Student: What is the target?

Tutor: It is a bacterial 3-dehydroquinate dehydratase, an enzyme of the shikimate pathway.

Student: The target sequence is MKILLLNGVNMNMLGRRDPALYGTLTLVELEEIVSERAALIGATVVAEQSNCEGKLVDILQQTDADAVVFNAGAYSHYSYALRDCIECIAVPVVEVHMTDIYKRKEFRHTDVLADVCRARFYGNGINSYIEAVDFAVREWGKNE

The starting design, a 76-residue minibinder, is GEEEEEEEIIKEAMEKLAKRVLEKKEKNLNIAPAIVEINGKLIIFLGVLRKTEDGEEEIEFKDLTSGEVVKYRLER

Backbone model:
Amino acid sequence: MKILLLNGVNMNMLGRRDPALYGTLTLVELEEIVSERAALIGATVVAEQSNCEGKLVDILQQTDADAVVFNAGAYSHYSYALRDCIECIAVPVVEVHMTDIYKRKEFRHTDVLADVCRARFYGNGINSYIEAVDFAVREWGKNE
Amino acid sequence: GEEEEEEEIIKEAMEKLAKRVLEKKEKNLNIAPAIVEINGKLIIFLGVLRKTEDGEEEIEFKDLTSGEVVKYRLER
């Protein structure tokens, strides 16, 4: 089973953001941890990151992965381009947020991707990604 | 007892992690993770290769669950 780990806008800045909100992990560290978890449960991960909304759309449309674990960053609050993209592709998408968006400013409470994704895990940092990988393998992995 | 078994599992994971950090160095990566499950709970370690002030190399093990850091000097 192949999982696309997709991180959106500003996720390349992990490790240099507010540690109270995002912790101290860098993006490379996060990608390595998620890949290790996936390998332990029978999946492989390919990782991509972009700050560009259109590039994220292209990646989602072109992926040959069996499932996507996607943290869109701030795009999750307003990107109908990503929403429509997720809705029209066949690949299931599991949404992730590192922070608890409902404990932040009101404009972050809107999530336009949520109802087109198969599940959402948020507010637990790296563990939100681990939960998303575990979910994807359970739902769409081979029967073993 | 159980605490001694858990300590041995963690020690073995850290030894494997040290080898993996050295393997990743050959691919120009300075980090490697290890994840172990003990009693249904995931413990996540991150090994980071660092250079000391005197130019030697050591591996820092960070337990992401507890926040503890252990330093491990490379043996030749």
């Amino acid at each position: 089973m192949k999982i696309l780990l997709l991180n959106g806008v500003n996720m390349n800045m992990l490790g240099r953001r507010d540690p109270a909100l995002y912790g101290t992990l860098t993006l490379v560290e996060l990608e390595e941890i998620v890949s290790e978890r996936a390998a332990l449960i029978g999946a492989t991960v390919v990782a991509e990151q972009s700050n560009c909304e259109g590039k994220l759309v292209d990646i989602l449309q072109q992926t040959d992965a069996d499932a996507v674990v996607f943290n869109a960053g701030a795009y999750s609050h307003y990107s109908y381009a990503l929403r429509d993209c997720i809705e029209c592709i066949a690949v299931p998408v599991v949404e992730v947020h590192m922070t608890d968006i409902y404990k932040r400013k009101e404009f972050r409470h809107t999530d336009v991707l949520a109802d087109v994704c198969r599940a959402r895990f948020y507010g637990n940092g790296i563990n939100s990604y681990i939960e998303a990988v575990d979910f994807a393998v359970r739902e769409w992995g081979k029967n073993e | 007892g159980e605490e001694e078994e858990e300590e041995e599992i963690i020690k073995e994971a850290m030894e494997k992690l040290a080898k993996r950090v050295l393997e990743k160095k050959e691919k120009n990566l300075n980090i490697a993770p290890a994840i172990v499950e003990i009693n249904g709970k995931l413990i996540i370690f991150l090994g980071v290769l660092r250079k000391t002030e005197d130019g030697e190399e050591e591996i820092e093990f960070k337990d992401l669950t507890s926040g503890e850091v252990v330093k491990y000097r490379l043996e030749r």

Where does it sit on the target?

Tutor: It lies along a helix carrying the target's Val28, Glu29, Glu32, Ile33, Glu36, Arg37 and Leu40, and reaches the loop residues Thr24 and Leu25. None of these binders has been made or tested, so all structures and outcomes are predictions.

From the binder's first helix, Arg20 and Lys24 form salt bridges with target Glu36 and Glu32. Ile31, Pro33 and Ile35 on its first strand, and Leu42, Ile44 and Leu46 on its second, rest against the target helix. Binder Lys62 hydrogen-bonds to target Thr24, and binder Leu64 meets target Leu25. Each mutant is compared with the template, the best design so far.

Student: How does predicted affinity change with L42V/L64I?

Tutor: It falls. In the template, binder Leu42 lies against target Arg37 and Leu64 against Leu25. Both replacements branch closer to the backbone, which may alter the fit, but the mutant has no reliable placement on the target, so neither can be singled out.

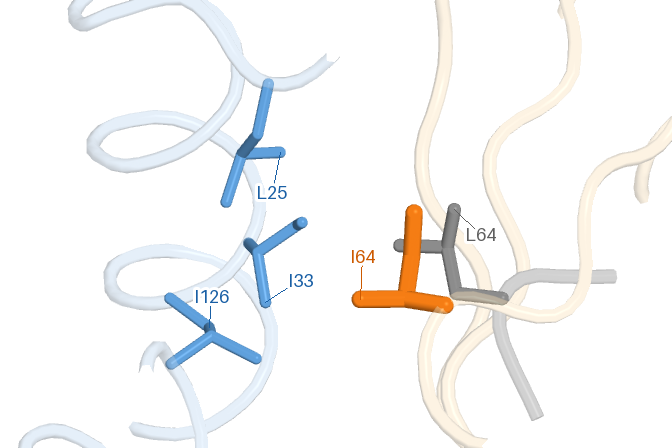
L64I is shown with target Leu25, Ile33 and Ile126, the old side chain in gray, the new one in orange and the target residues in blue. In every panel, a dashed line is a polar contact in that particular model; the text counts only contacts that most of the models share.

Student: Does K24R make this a weaker binder?

Tutor: No, predicted binding is about the same. Arginine on the binder's helix forms the salt bridge with target Glu32 that lysine makes, so either long, positive side chain seems to serve. The template keeps Lys24.

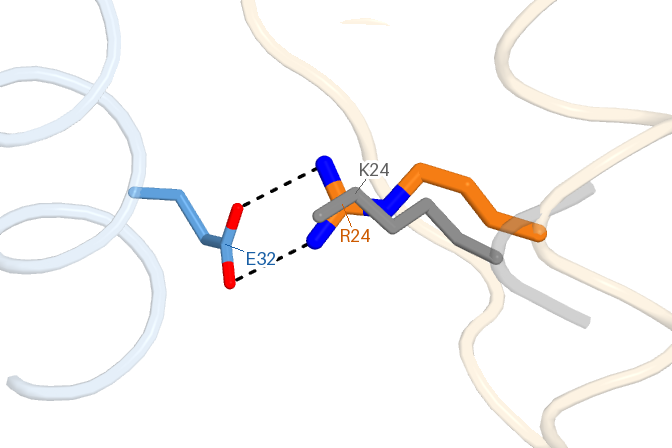
K24R is shown with target Glu32.

Student: Would R20K/P33V/I44L bind better or worse than the template?

Tutor: Worse, by prediction. Binder Arg20 pairs with target Glu36, Pro33 rests on Glu32, Ile33 and Glu36, and Ile44 also meets target Ile33. The mutations preserve charge and nonpolar character, yet the mutant's position is uncertain. With three changes at once, the cause stays open.

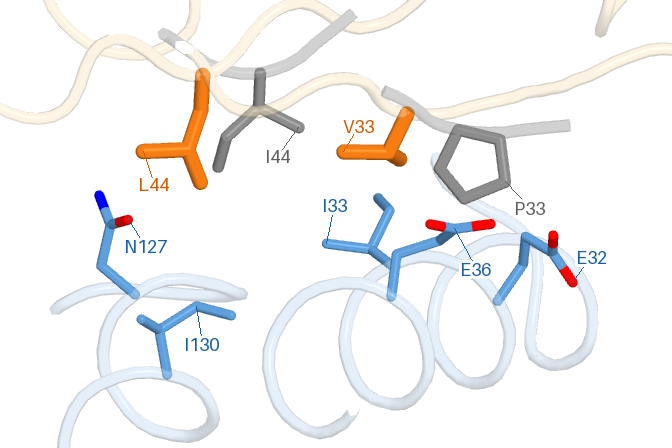
P33V and I44L are shown with target Glu32, Ile33, Glu36, Asn127 and Ile130.

Student: Does the binder do better with I31F?

Tutor: Yes, it is predicted to bind better. On the first strand, Phe31 touches the same target residues as isoleucine: Val28, Glu29 and Glu32. Its broad ring probably covers the valine and the carbon stems of the glutamates more fully. Phe31 enters the template.

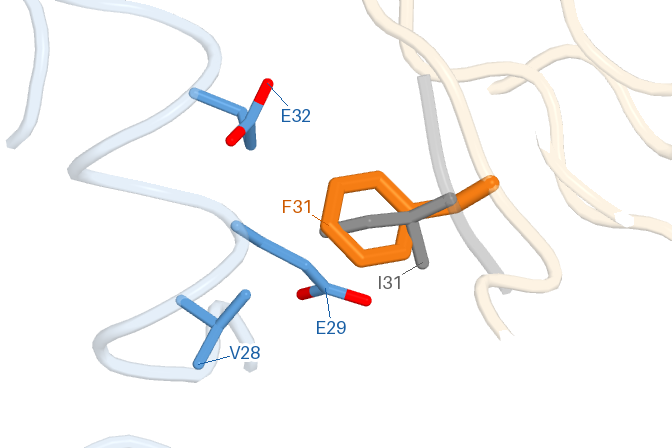
I31F is shown with target Val28, Glu29 and Glu32.

Student: What consequence does K19E/R20K/V48R/T65N have?

Tutor: Modelled binding becomes stronger. Binder Val48, on the second strand, has no lasting contact, whereas Arg48 reaches target Glu29 and forms a salt bridge. Lys20 preserves the bridge to Glu36, Asn65 just grazes target Asn127, and position 19 stays out of contact. The added charge pair is a plausible explanation, though it is not isolated. All four mutations carry forward.

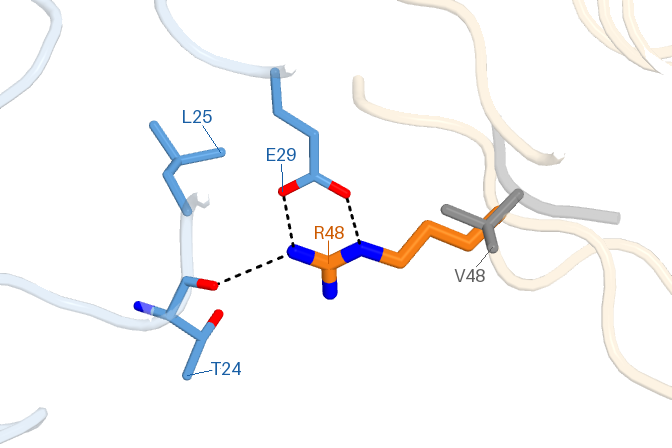
V48R is shown with target Thr24, Leu25 and Glu29.

Student: Can you tell me whether I35Y/L46Y damages the interface?

Tutor: Yes, predicted binding suffers badly. In the template, binder Ile35 fits against target Glu36, Arg37 and Leu40, and Leu46 against Glu29. Two bulky, hydroxyl-bearing rings may be more than these spaces can hold, although the mutant gives no dependable arrangement in which to check.

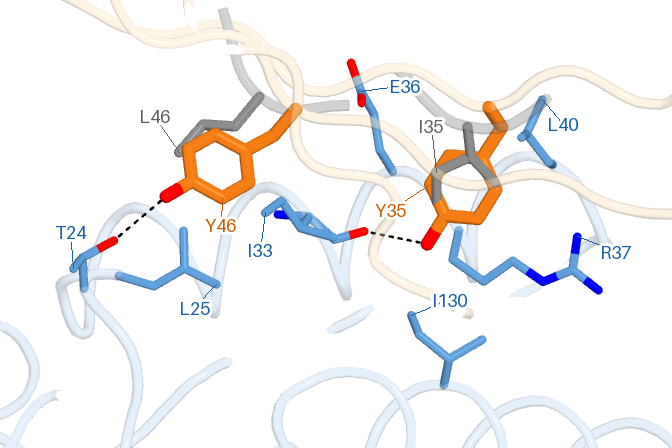
I35Y and L46Y are shown with nearby target residues, including Leu25, Ile33, Glu36, Arg37 and Leu40.

Student: What happens to predicted affinity with L64P/N65Q?

Tutor: It drops sharply. In this binder loop, Leu64 covers target Leu25 and Asn65 only brushes Asn127. Proline shortens the nonpolar side chain and constrains the backbone, so it may disrupt the loop. Glutamine's share is unknown, and the mutant cannot be placed with confidence.

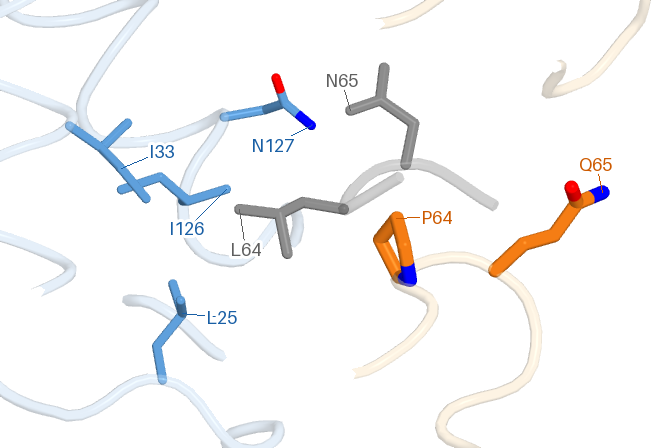
L64P and N65Q, laid onto the template's pose, are shown with target Leu25, Ile33, Ile126 and Asn127.

Student: Does I35T weaken binding?

Tutor: Yes, it is predicted to be far weaker, with no settled binding mode. Threonine branches like isoleucine but is shorter and carries a hydroxyl. This single mutation suggests that binder position 35 needs enough nonpolar surface to cover target Leu40 and the stems of Glu36 and Arg37.

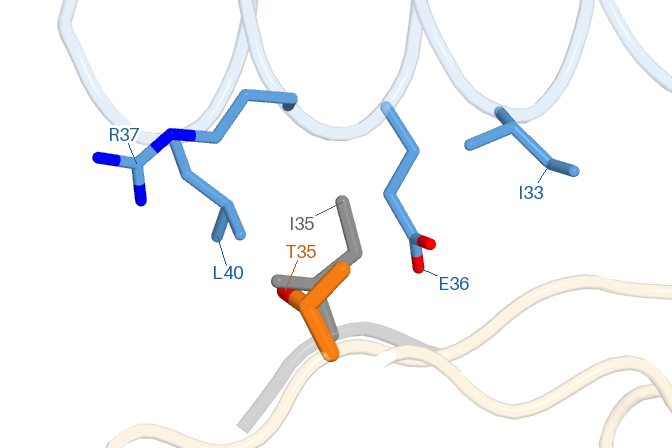
I35T is shown with target Ile33, Glu36, Arg37 and Leu40.

Student: Would K24R/P33V/L42V bind better or worse than the template?

Tutor: Better, the prediction says, and it becomes the template. Binder Arg24 keeps the bridge to target Glu32, and Val33 keeps proline's partners, Glu32, Ile33 and Glu36. Valine generally suits a strand better than proline does. Position 42 trades target Arg37 for Ile130, on another helix.

Other contacts shift too. Binder Glu37 gains a salt bridge with target Arg37, Ile35 reaches target Ile33, and Ile44 reaches Ile126, while Lys62 loses its hydrogen bond to Thr24. Both valines appear in earlier, weaker mutants, so their effect may depend on the accompanying changes.

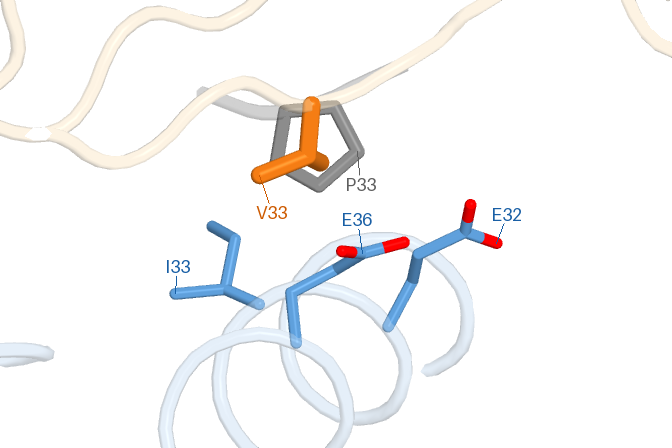
P33V is shown with target Glu32, Ile33 and Glu36.

Student: Is binding better with V33P/E37Y/I44M/R48K?

Tutor: No, it is predicted to be much worse, and the complex is poorly defined. Proline returns to the first strand, and tyrosine removes the charge that pairs with target Arg37. Flexible methionine replaces binder Ile44, which in this template touches target Ile33, Ile126 and Ile130. Lysine may not reproduce the hold of Arg48, which now both pairs with Glu29 and hydrogen-bonds to the Thr24 backbone. Any of these could contribute.

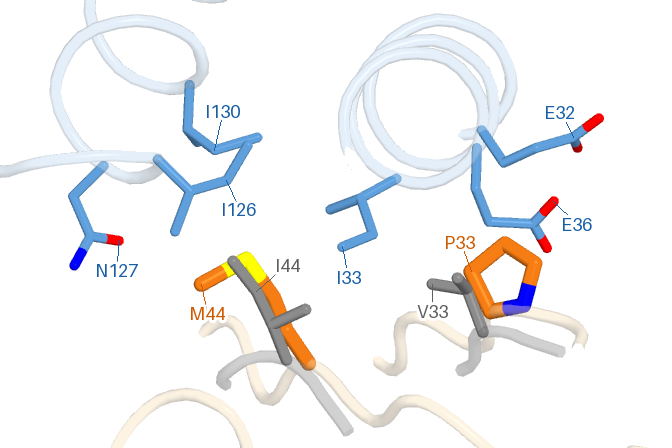
I44M and V33P are shown with target Glu32, Ile33, Glu36, Ile126, Asn127 and Ile130.

Student: What does K20P/I35L/E37R/L64A do to binding?

Tutor: Computed binding becomes much weaker. Proline removes the charge paired with target Glu36 and may distort the binder's helix. E37R puts a positive charge opposite target Arg37, leucine reshapes the contact with Leu40, and alanine offers little to cover Leu25. These are inferences from the template, since the mutant has no trustworthy pose.

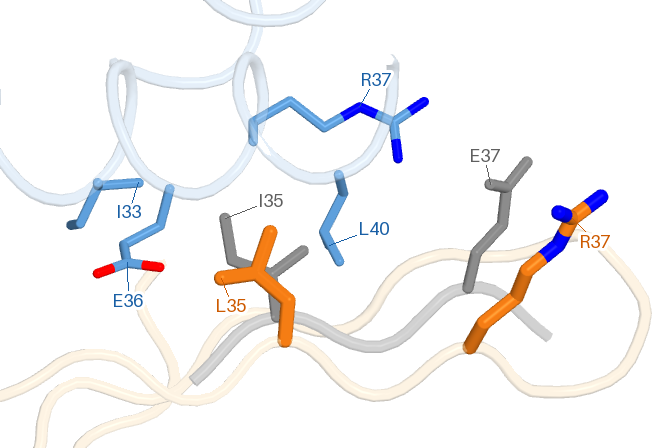
I35L and E37R are shown with target Ile33, Glu36, Arg37 and Leu40.

Student: Does E75N damage the interface?

Tutor: No, predicted binding holds. Position 75 lies in the binder's tail, and neither side chain makes a persistent contact with the target, which may be why the lost charge matters little. The template keeps Glu75.

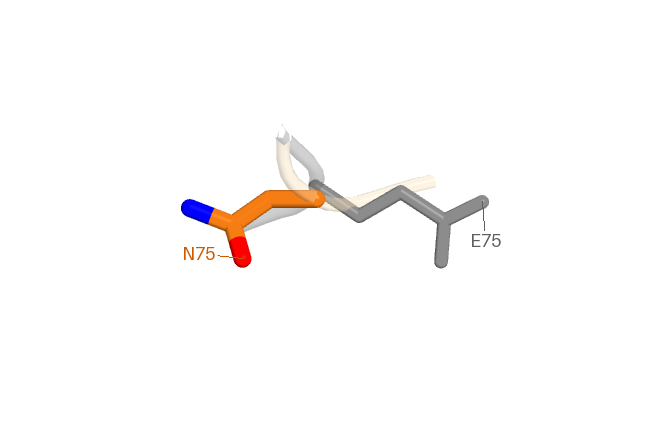
E75N is shown, with no target residue close enough to draw.

Student: How does predicted affinity respond to K20Q/V33I/N65P?

Tutor: It falls steeply, and the binder's placement becomes doubtful. Neutral glutamine cannot form the salt bridge with target Glu36. Isoleucine adds bulk where binder Val33 already meets Glu32, Ile33 and Glu36, and proline stiffens the loop beside Leu64. Their effects cannot be separated.

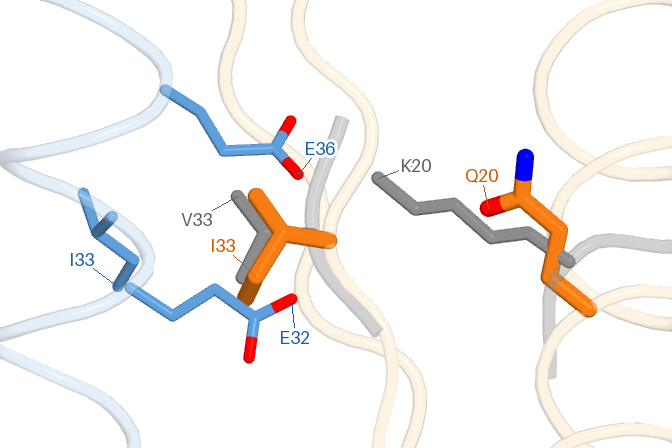
V33I and K20Q are shown with target Glu32, Ile33 and Glu36.

Student: Is the E37D/L46F mutant a weaker binder?

Tutor: Yes, far weaker in the model, with no clear docking position. Aspartate keeps the charge of binder Glu37 but may be too short to reach target Arg37. Phenylalanine may crowd the spot where Leu46 meets target Glu29. Both mutants with a ring at 46 fare badly, though each carries a second mutation.

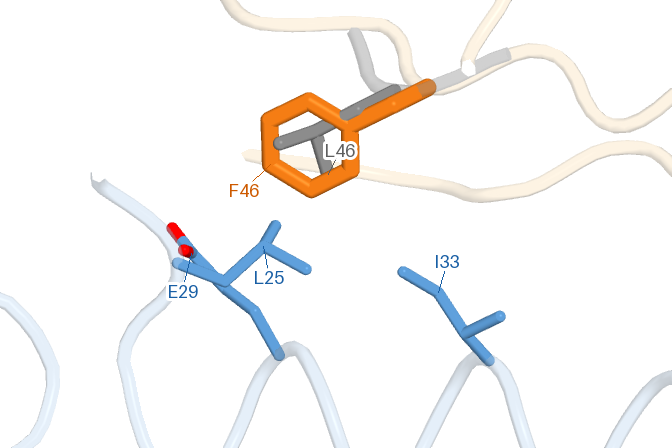
L46F is shown with target Leu25, Glu29 and Ile33.

Student: How would R24N/I35V/L46Q/R48Q compare with the template?

Tutor: It is expected to bind far worse. Binder Asn24 loses the bridge to target Glu32, and Gln48 loses both the bridge to Glu29 and the hydrogen bond to Thr24. Val35 still meets Glu36, Arg37 and Leu40 but no longer reaches target Ile33. Gln46 does hydrogen-bond to Glu29, but one neutral bond apparently cannot make up for the lost charge pairs and packing.

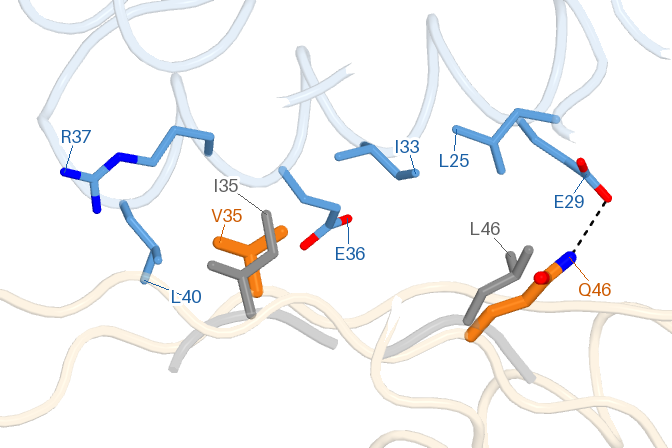
I35V and L46Q are shown with target Leu25, Glu29, Ile33, Glu36, Arg37 and Leu40.

Student: Does F31N/R48L give better binding?

Tutor: No, predicted binding is much worse, and no convincing complex emerges. Small, polar asparagine replaces the ring over target Val28, Glu29 and Glu32, while leucine can make neither of the polar contacts of binder Arg48. Both mutations affect partners of target Glu29, so this end of the site probably loses much of its grip.

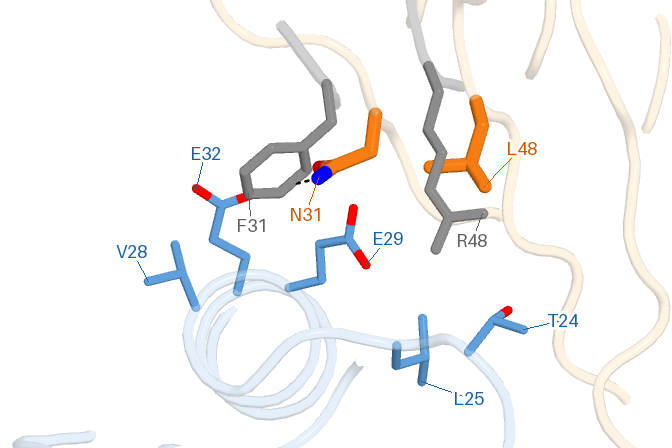
F31N and R48L are shown with target Thr24, Leu25, Val28, Glu29 and Glu32.

Student: What is the effect of L29I/Y72V on binding?

Tutor: It becomes stronger in the prediction, and both mutations join the template. Binder position 29 is in a loop and 72 is on the fourth strand. Neither holds a steady contact with the target before or after, so the contacts do not explain the gain.

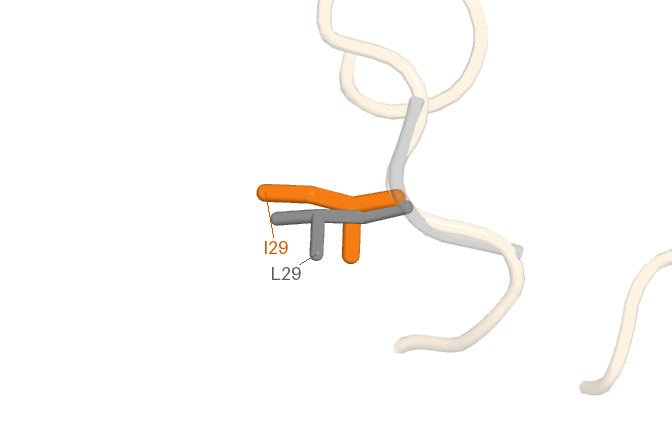
L29I is shown, with no target residue near enough to draw.

Student: Would K20H/F31I/V33K/I35V harm the interface?

Tutor: Yes, modelled binding suffers severely, leaving the pose unresolved. Histidine is shorter than lysine and mostly neutral, so it is probably a poor partner for target Glu36. Binder positions 31 and 35 both lose nonpolar surface, and F31I reverses an earlier gain. Lysine at 33 might seem to suit the nearby glutamates, but it also brings a charge close to target Ile33. No single cause stands out.

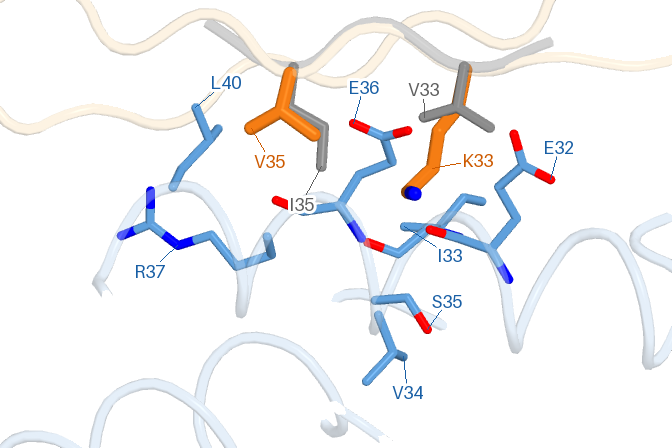
V33K and I35V, laid onto the template's pose, are shown with target residues including Glu32, Ile33, Glu36, Arg37 and Leu40.

Student: What change in predicted affinity comes from G1S/E26K/F61L/R73P?

Tutor: It rises, and all four are kept. They lie at the binder's N terminus, in its first helix, on its third strand and in its tail. None touches the target consistently in either design. An effect on the binder's fold or overall charge is possible, but the contacts give no answer.

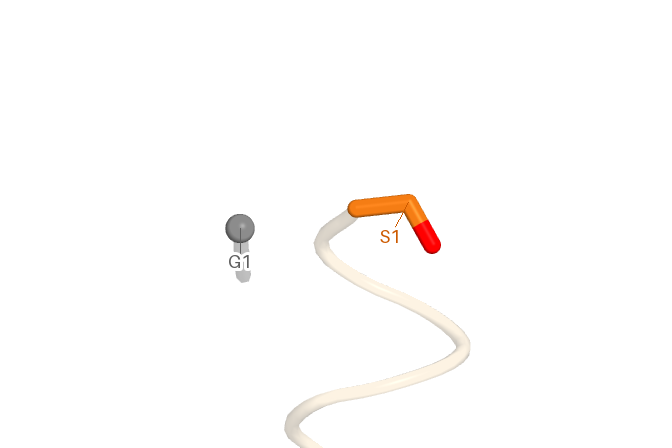
G1S is shown, with no target residue within drawing range.

Student: Which design is best overall?

Tutor: That last mutant. It is predicted to bind far better than the starting design, with a confidently modelled interface. Its sequence is SEEEEEEEIIKEAMEKLAEKVLERKKKNINFAVAIVEINGKVIIFLGRLRKTEDGEEEIELKDLNSGEVVKVPLER

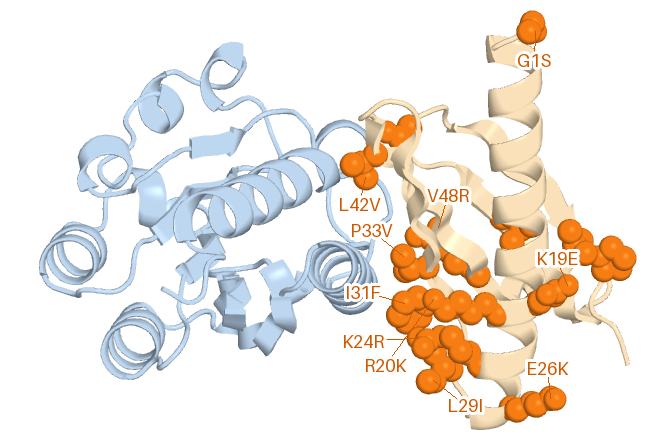
The final complex has the target in pale blue, the binder in pale orange and the side chains that differ from the start as orange spheres.

Student: So what does this target want from a binder?

Tutor: The predictions favor nonpolar strand residues laid along the target helix, bordered by complementary charges. Binder Phe31 covers target Val28, Glu29 and Glu32, while Ile35 covers Ile33, Glu36, Arg37 and Leu40. These have the clearest support, since single mutations favor the ring at 31 and isoleucine over threonine at 35. Compact, branched Val33, Val42 and Ile44 cover target Ile33, Ile126 and Ile130 between them, with Leu46 against Glu29 and Leu64 against Leu25.

Around that core, they favor long, positive side chains: binder Lys20 for target Glu36, arginine or lysine at 24 for Glu32, and Arg48 for Glu29 and the Thr24 backbone. Binder Glu37 supplies the negative partner for target Arg37.

They disfavor a small polar residue at 35. Less certainly, because these come in combinations, they also disfavor removing or reversing the paired charges, rings at 35 or 46, replacing Ile44 or Leu64, and proline at 20, 64 or 65.